# Shaping an antibody against AlpA

This site posed a problem of mixed chemistry. Exposed backbone in the target's loops offered hydrogen bonds, but only to polar groups placed well enough to replace water. Beside it lay prolines and aromatic rings suited to nonpolar partners, with charged side chains scattered around them.

The target was prophage CP4-57 regulatory protein (AlpA) from Caballeronia arationis, and the binder was an antibody Fv. All structures and binding changes came from computational prediction, and none was measured.

Target: MSEQIEAKRGPGRPRNIQEPDLPAEAVKPLRVININGIASKIGRSRTTARRLANSDPDFPTSFKLVGNEAWLEEDFDAYLRMKARRAQEAKRAKREGADDAA

Starting antibody: VH: EVKLDETGGGLVQPGRPMKLSCVASGFFFNFHIMNWVRQSPEKGLEWVAQIRTVSLGGETYYSDSVKGRFTISRDDSKSSVYLQMNNLRAEDMGIYYCTSQKNSMFYWGQGTLVTVSA VL: DVVMTQTPLSLPVSLGDQASISCRSSQSLLLKDGINYLHWYLQKPGQSPKLLIYKADERASGVPDRFSGSGSGTDFTLKISRVEAEDLGVYFCSQDYQLPITFGGGTKLEIK

A model of the two together, with the target as the first chain:
Amino acid sequence: MSEQIEAKRGPGRPRNIQEPDLPAEAVKPLRVININGIASKIGRSRTTARRLANSDPDFPTSFKLVGNEAWLEEDFDAYLRMKARRAQEAKRAKREGADDAA
Amino acid sequence: EVKLDETGGGLVQPGRPMKLSCVASGFFFNFHIMNWVRQSPEKGLEWVAQIRTVSLGGETYYSDSVKGRFTISRDDSKSSVYLQMNNLRAEDMGIYYCTSQKNSMFYWGQGTLVTVSA
Amino acid sequence: DVVMTQTPLSLPVSLGDQASISCRSSQSLLLKDGINYLHWYLQKPGQSPKLLIYKADERASGVPDRFSGSGSGTDFTLKISRVEAEDLGVYFCSQDYQLPITFGGGTKLEIK
């Protein structure tokens, strides 16, 4: 019984230690916006922003921060990018349907 | 059209486990906080558990009546939320709804019935 | 926990009547931003609850304007200006000012 046994990685190095172990969310500052910030980013009134939040099922969740309703700006930006992408896909599908009519 | 479809309910003996699933469609699931809410004749509507979005840290919260026995989880790639219920008791009986929350619980499923009986 | 108290428990009406339902919370639901975290739901027979009014006075999309919410802090009211048959069911108030989310005991709106 000549070997023993160290068929497993030692403590403190169970994996490639060079692998980044960052909680990227904790390192990068989170940015928040309120309903006025949402209105500003879409170029519309506060009332229009509130109606959008009500009517659009895709609208991201709010949370409370220091006694105020807030959203993560990255969530709202992702929402805007998703809406732009869907609009682009809808335009493409419409062109392809028109081409088929020929 | 927003749709939340709960499954996994049924008859279970006291002390046994059960897992509920809820599949969402018609909205961007990743942006919504998800809840489970149950309803019984004795207690009415009772919030059970919440899971925050991944962007908010994915934190989970439980009512005191289920803490330590129930686990809520989500899988954004499947637009799904789950409720693992361990050590079920008679008082856990009721209709379980999953809800999708943006600034209130805007969307509710039709519910799945959990019956706890010997 | 925030206790939510609804009155009345049962509200018999004739079609076309005005109806008024009260909800009182054991602590203020008003945040510094002026938002009341109080919501109203209707559960029709055999259905799940559906959102009617959120943040005390905002109608959810598709809710008729005969429904209105008012109040602030601890005292809230839901009014239906002219009750229609489709309005019958159980009305719940709920708060998500803090966890746990809590609900009132419900008010059953029914025909006299």
């Amino acid at each position: 019984m000549s070997e023993q046994i160290e068929a497993k990685r030692g403590p403190g190095r169970p994996r490639n230690i060079q692998e980044p172990d960052l909680p990227a969310e904790a390192v990068k500052p989170l940015r928040v916006i309120n309903i006025n910030g949402i209105a500003s980013k879409i170029g519309r009134s506060r009332t229009t922003a509130r109606r959008l939040a009500n009517s659009d099922p895709d609208f991201p969740t709010s949370f409370k921060l220091v006694g105020n309703e807030a959203w993560l700006e990255e969530d709202f930006d992702a929402y805007l990018r998703m809406k732009a992408r869907r609009a682009q896909e809808a335009k493409r599908a419409k062109r392809e349907g028109a081409d088929d009519a020929a | 059209e927003v749709k939340l479809d709960e499954t996994g309910g049924g008859l279970v003996q006291p002390g046994r486990p059960m897992k509920l699933s809820c599949v969402a469609s018609g909205f961007f699931f990743n942006f919504h906080i998800m809840n489970w809410v149950r309803q019984s004749p004795e207690k009415g509507l009772e919030w059970v558990a919440q899971i925050r979005t991944v962007s908010l840290g994915g934190e989970t919260y439980y009512s005191d009546s289920v803490k330590g026995r129930f686990t809520i989880s989500r899988d954004d790639s499947k637009s799904s939320v789950y409720l693992q219920m361990n050590n079920l008791r008679a008082e856990d009986m009721g209709i379980y709804y999953c809800t999708s929350q943006k600034n209130s619980m805007f969307y509710w499923g039709q519910g799945t019935l959990v019956t706890v009986s010997a | 926990d925030v206790v939510m108290t609804q009155t009345p428990l049962s509200l018999p009406v004739s079609l076309g009547d005005q109806a008024s339902i009260s909800c009182r919370s054991s602590q203020s639901l008003l945040l510094k931003d002026g938002i009341n975290y109080l919501h109203w739901y209707l559960q029709k027979p055999g259905q799940s609850p559906k959102l009617l009014i959120y943040k005390a006075d905002e109608r959810a999309s598709g809710v008729p304007d005969r429904f209105s919410g008012s109040g602030s802090g601890t005292d809230f009211t839901l009014k239906i200006s002219r009750v229609e048959a489709e309005d019958l069911g159980v009305y719940f108030c709920s708060q998500d000012y803090q966890l746990p989310i809590t609900f009132g005991g419900g008010t059953k709106l029914e025909i006299k």

HC and LC mark the antibody's heavy and light chains, and residues without a prefix belong to the target. Numbering runs sequentially along each chain and follows no antibody scheme.

In the starting model, HC F31 lay against P60, A78 and Y79, HC K102 reached the target backbone, and the first LC loop met the stretch from K64 to E69. This design was the initial running best.

## 1. LC K32N

LC K32N was predicted to impair binding. Like the lysine, the asparagine rested on G67 and shared a main-chain hydrogen bond with it, a bond that needs no particular side chain. Elsewhere, LC S61 lost its bond to N54, but the local contacts did not explain the decline.

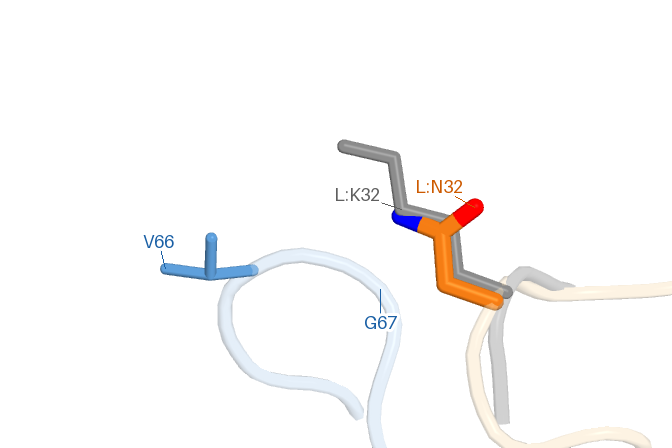
LC K32N beside V66 and G67, with the old side chain gray, the new one orange and target residues blue. Each close-up shows one of several predicted models, with close polar atoms joined by dashes; the discussion ignores those that don't recur across predictions.

## 2. HC K102G

The HC K102G mutant ranked lower than the running best. In the third HC loop, the lysine side chain had hydrogen-bonded to the backbone of A53, N54 and D56, while its main chain engaged T61 and S62. Glycine merely grazed T61. Neighboring HC N103 picked up bonds to the target backbone, apparently without making up for the missing polar side chain.

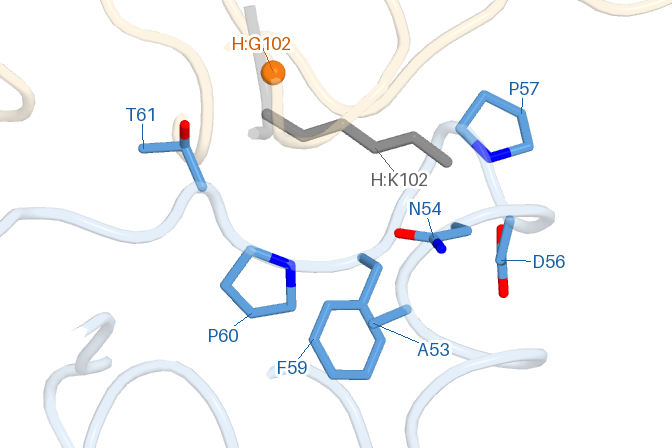
HC K102G with A53, N54, D56 and T61.

## 3. HC M105S

Predicted affinity decreased sharply with HC M105S. Neither residue kept a steady hold on the target, yet the antibody shifted, losing the bonds from HC H32 to F59 and from HC K102 to T61 and S62. In this sequence context, methionine may have supported the shape of the third HC loop.

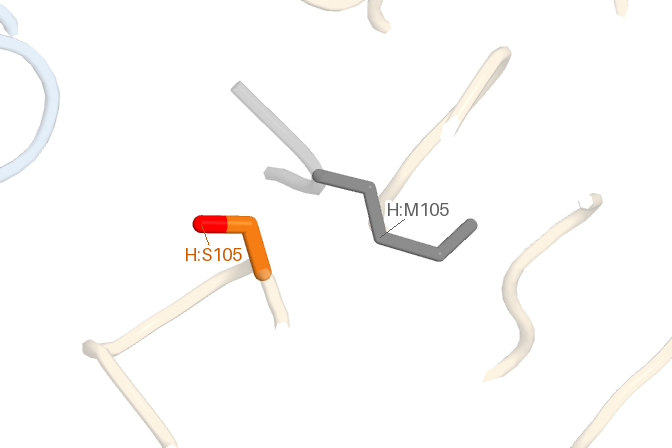
HC M105S, with no target residue near enough to be drawn.

## 4. HC K102N

HC K102N was predicted to be neutral and was not kept. The shorter amide exchanged the lysine's bonds for a link to the F59 backbone, while HC N103 engaged the backbone of A53 and S62. HC H32 lost its bond to F59. These changes seemed to balance, suggesting that the position did not require a positive charge.

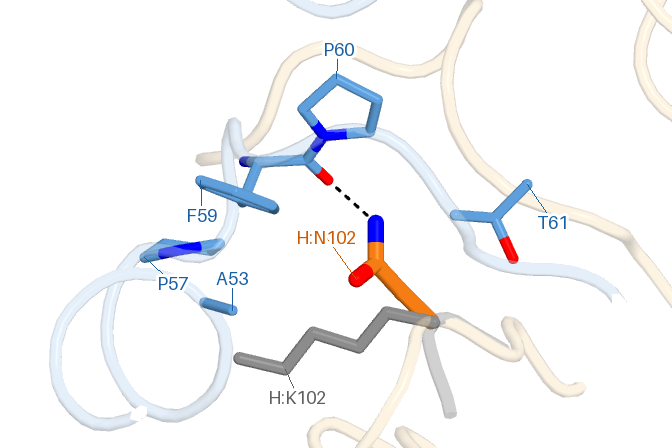
HC K102N near A53, F59 and T61, with the old binder laid onto the new pose.

## 5. HC L56M/K102N

Combining the mutations HC L56M/K102N left predicted affinity about level with the starting design, which stayed. In the second HC loop, leucine had touched F63 and L72, whereas methionine touched T61 and F63. HC N102 again bonded to the F59 backbone. Since HC K102N alone had also been neutral, the methionine appeared to be a tolerable nonpolar substitute.

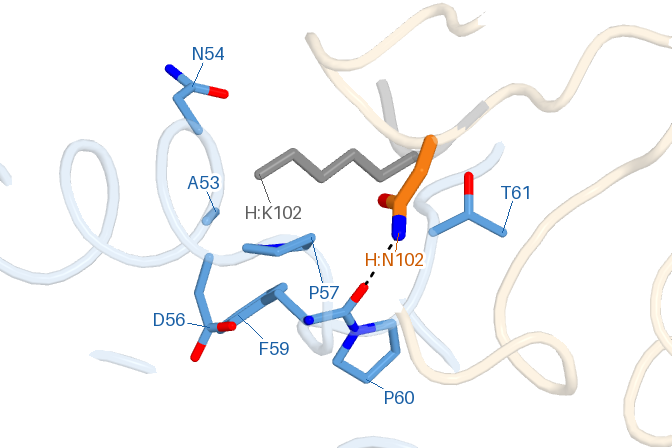
HC K102N in the double mutant, near A53, D56, F59 and T61.

## 6. HC I33H/LC S61Y

HC I33H/LC S61Y was predicted to bind worse. Histidine preserved the isoleucine's contact with T61, though with a more polar surface. Tyrosine found no stable partner, and the main-chain bond from LC S61 to N54 disappeared. HC H32 and HC K102 also lost bonds, to F59 and T61 respectively. Either mutation could have been responsible.

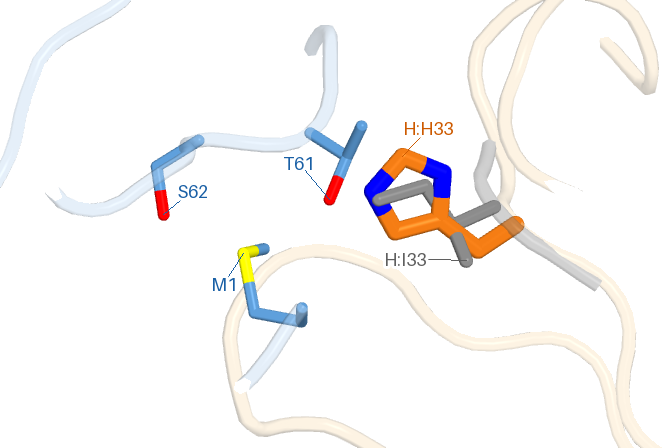
HC I33H beside M1, T61 and S62.

## 7. HC T53F/Y107N

HC T53F/Y107N was predicted to be strongly deleterious. The threonine had only brushed T61, and the tyrosine had lain against P57. The mutant could not be placed reliably on the target, so its contacts were unknown. Crowding by phenylalanine and loss of a favorable pairing between an aromatic ring and proline were both plausible causes.

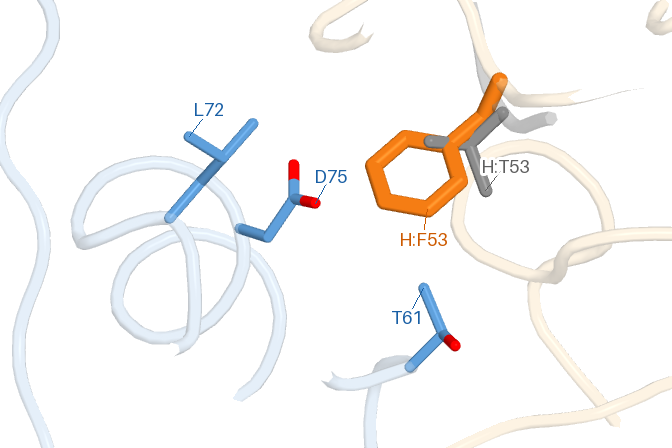
HC T53F laid onto the earlier design's pose, near T61, L72 and D75.

## 8. HC L56I/LC S61D

With HC L56I/LC S61D, predicted affinity decreased. Isoleucine kept the leucine's nonpolar partners, F63 and L72. Aspartate touched target S55 but gave up the serine's main-chain bond to N54. That bond had also vanished in mutants 1 and 6, which made its loss a possible cause, although isoleucine's different branching could not be excluded.

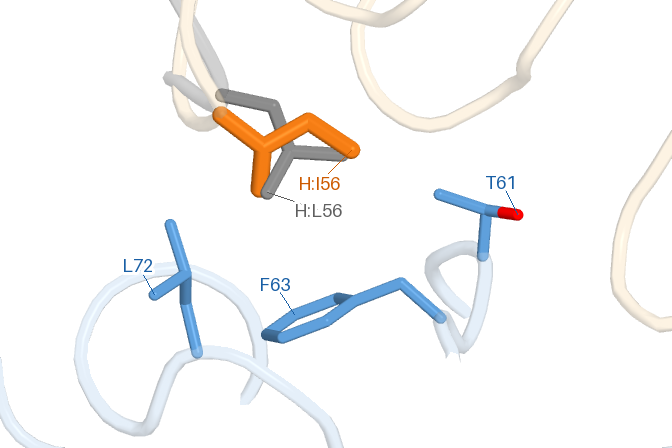
HC L56I with T61, F63 and L72.

## 9. LC L31H/A60M

LC L31H/A60M ranked far lower than the running best. The leucine had covered K64 and G67, while the alanine had scarcely reached N54. No dependable binding arrangement emerged for the mutant. Histidine may have fitted poorly in place of an aliphatic side chain, or methionine may have needed more room than was available.

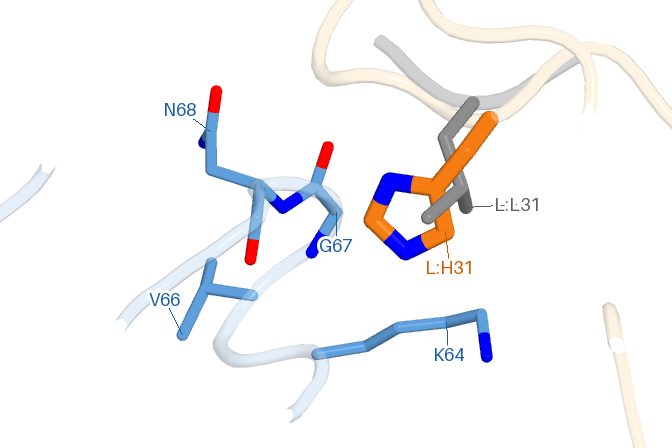
LC L31H laid onto the earlier design's pose, near K64, V66, G67 and N68.

## 10. HC K102N/LC D33E

HC K102N/LC D33E was predicted to improve binding and became the running best. In place of the lysine's network, HC N102 bonded to the backbone of D56 and F59 and leaned on T61, while HC N103 bonded to the backbone of A53 and P60. LC D33 had engaged G67, N68 and E69, but the longer glutamate surrendered those contacts and sat near the like charge of E69.

Comparison with mutant 4 pointed to LC D33E as the source of the gain, at least alongside HC N102. Its modelled contacts did not explain why, since neighboring carboxylates normally repel.

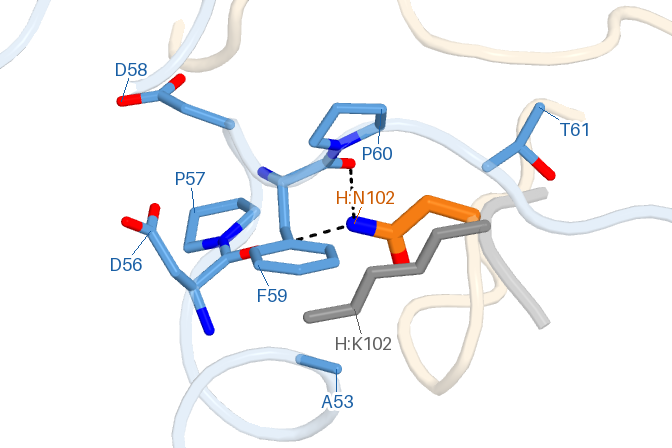
HC K102N among A53, D56, F59, P60 and T61.

## 11. HC H32M/LC L31N

On the new running best, HC H32M/LC L31N was predicted to impair binding severely. The histidine had hydrogen-bonded to the P57 backbone, and the leucine had nestled against K64, G67, N68 and E69. The mutant's position on the target was uncertain. Methionine lacks histidine's side-chain donor, and asparagine offers less nonpolar surface than leucine, so either loss could have mattered.

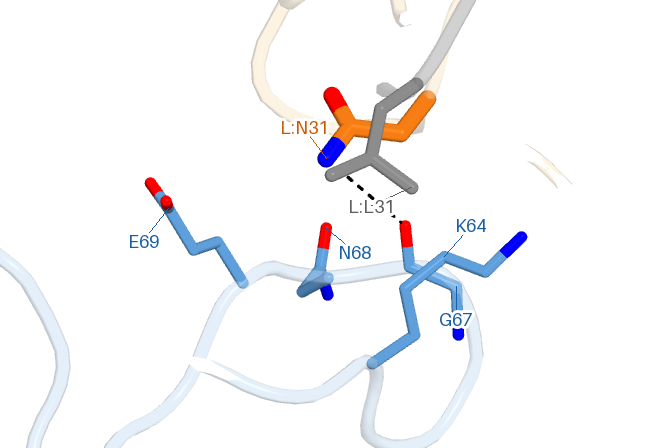
LC L31N beside K64, G67, N68 and E69.

## 12. HC S55I/LC L31Y

The HC S55I/LC L31Y mutant was predicted to bind much worse. Isoleucine removed the hydroxyl that had bonded to D75, and tyrosine put a large ring where leucine had fitted against K64 and G67 to E69. No trustworthy pose was obtained. Every replacement of LC L31 had now accompanied a steep decline, but always together with another mutation.

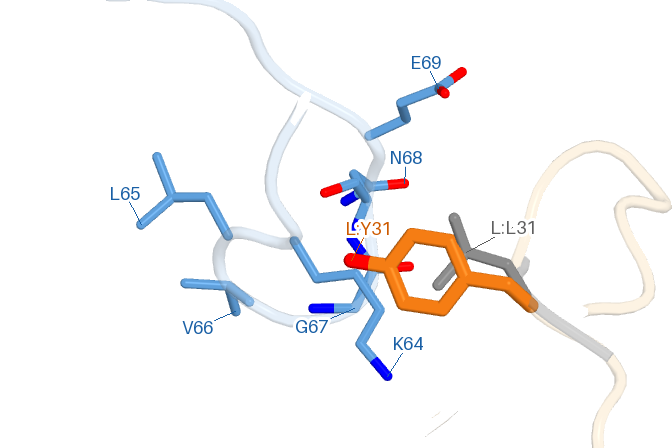
LC L31Y laid onto the earlier design's pose, beside target residues K64 to E69.

## 13. HC S104G/LC K32N

Predicted affinity increased with HC S104G/LC K32N, and both mutations were carried forward. Glycine gave up the serine's contact and hydrogen bond with N54, but HC M105 now touched that residue and LC Y54 bonded to its backbone. LC K32 had only skimmed V66 to N68 in the running best, whereas asparagine bonded to the G67 backbone through both its main chain and its amide.

LC K32N alone had ranked lower in mutant 1, where the G67 contact was already in place. Here it may have repaired a loosened contact, though the glycine's flexibility could equally have supplied the gain.

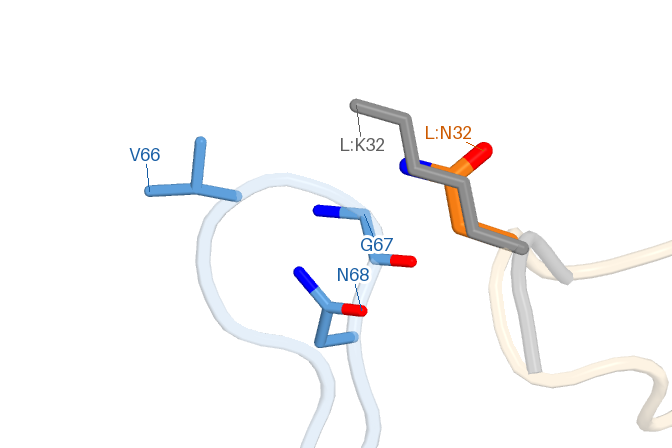
LC K32N with V66, G67 and N68.

## 14. HC M105S

In this background, HC M105S was predicted to be beneficial, and it joined the running best. Methionine had rested on target N54 and S55, while serine settled against P57. HC N102 gained bonds to the backbone of D56 and P57, and LC K55 no longer sat close to the like charge of R50.

The same mutation had ranked far lower in mutant 3. With HC N102 and HC G104 now in the loop, a smaller side chain may have allowed a closer fit.

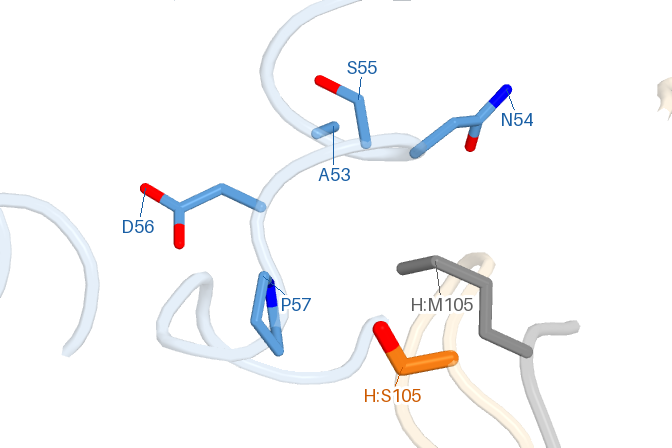
HC M105S beside target residues A53 to P57.

## 15. HC N102Q

HC N102Q ranked far lower and was not kept. Glutamine still bonded to the backbone of D56 and F59, but exchanged P57 for A53 and lost contact with T61. HC N103 also stopped resting on A53, as did HC S105 on P57 and LC Y97 on K64. Because the longer lysine had been tolerated earlier, the likely problem was amide placement in the remodelled loop rather than length alone.

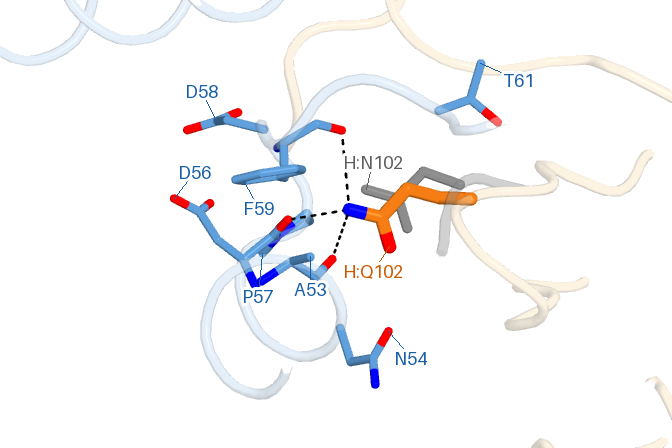
HC N102Q with A53, D56, P57, F59 and T61.

## The final design

Mutant 14 was the best overall and was predicted to bind far better than the start, with a confidently modelled interface. It carried HC K102N/S104G/M105S and LC K32N/D33E.

Final antibody: VH: EVKLDETGGGLVQPGRPMKLSCVASGFFFNFHIMNWVRQSPEKGLEWVAQIRTVSLGGETYYSDSVKGRFTISRDDSKSSVYLQMNNLRAEDMGIYYCTSQNNGSFYWGQGTLVTVSA VL: DVVMTQTPLSLPVSLGDQASISCRSSQSLLLNEGINYLHWYLQKPGQSPKLLIYKADERASGVPDRFSGSGSGTDFTLKISRVEAEDLGVYFCSQDYQLPITFGGGTKLEIK

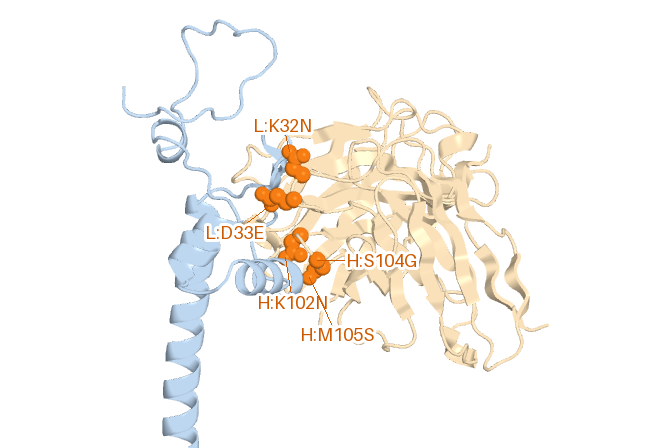
The final complex, with the target pale blue, the antibody pale orange and side chains that differ from the start as orange spheres.

## What this target wants from a binder

The predictions favored compact amides facing exposed backbone. HC N102 and HC N103 served the stretch from A53 to S62, and LC N32 served G67. Small residues at HC 104 and HC 105 suited this arrangement, although serine at HC 105 was favored only after other mutations.

The favored design also kept nonpolar cover, with HC F28 on M82, HC F31 on F59, P60 and Y79, HC L56 on F63 and L72, HC Y107 on P57, and LC L31 against K64 and G67 to E69. HC H32 and HC S55 supplied hydrogen bonds to the P57 backbone and to D75, respectively. Charges were complementary in the final model, where LC E33 formed salt bridges with R46 and R50, and LC K55 with E69.

The predictions disfavored glycine and glutamine at HC 102 in the backgrounds tried. They also argued against replacing LC L31, LC S61, HC H32, HC I33, HC S55 or HC Y107, or adding bulk at HC T53 or LC A60, although these warnings rested only on paired mutations.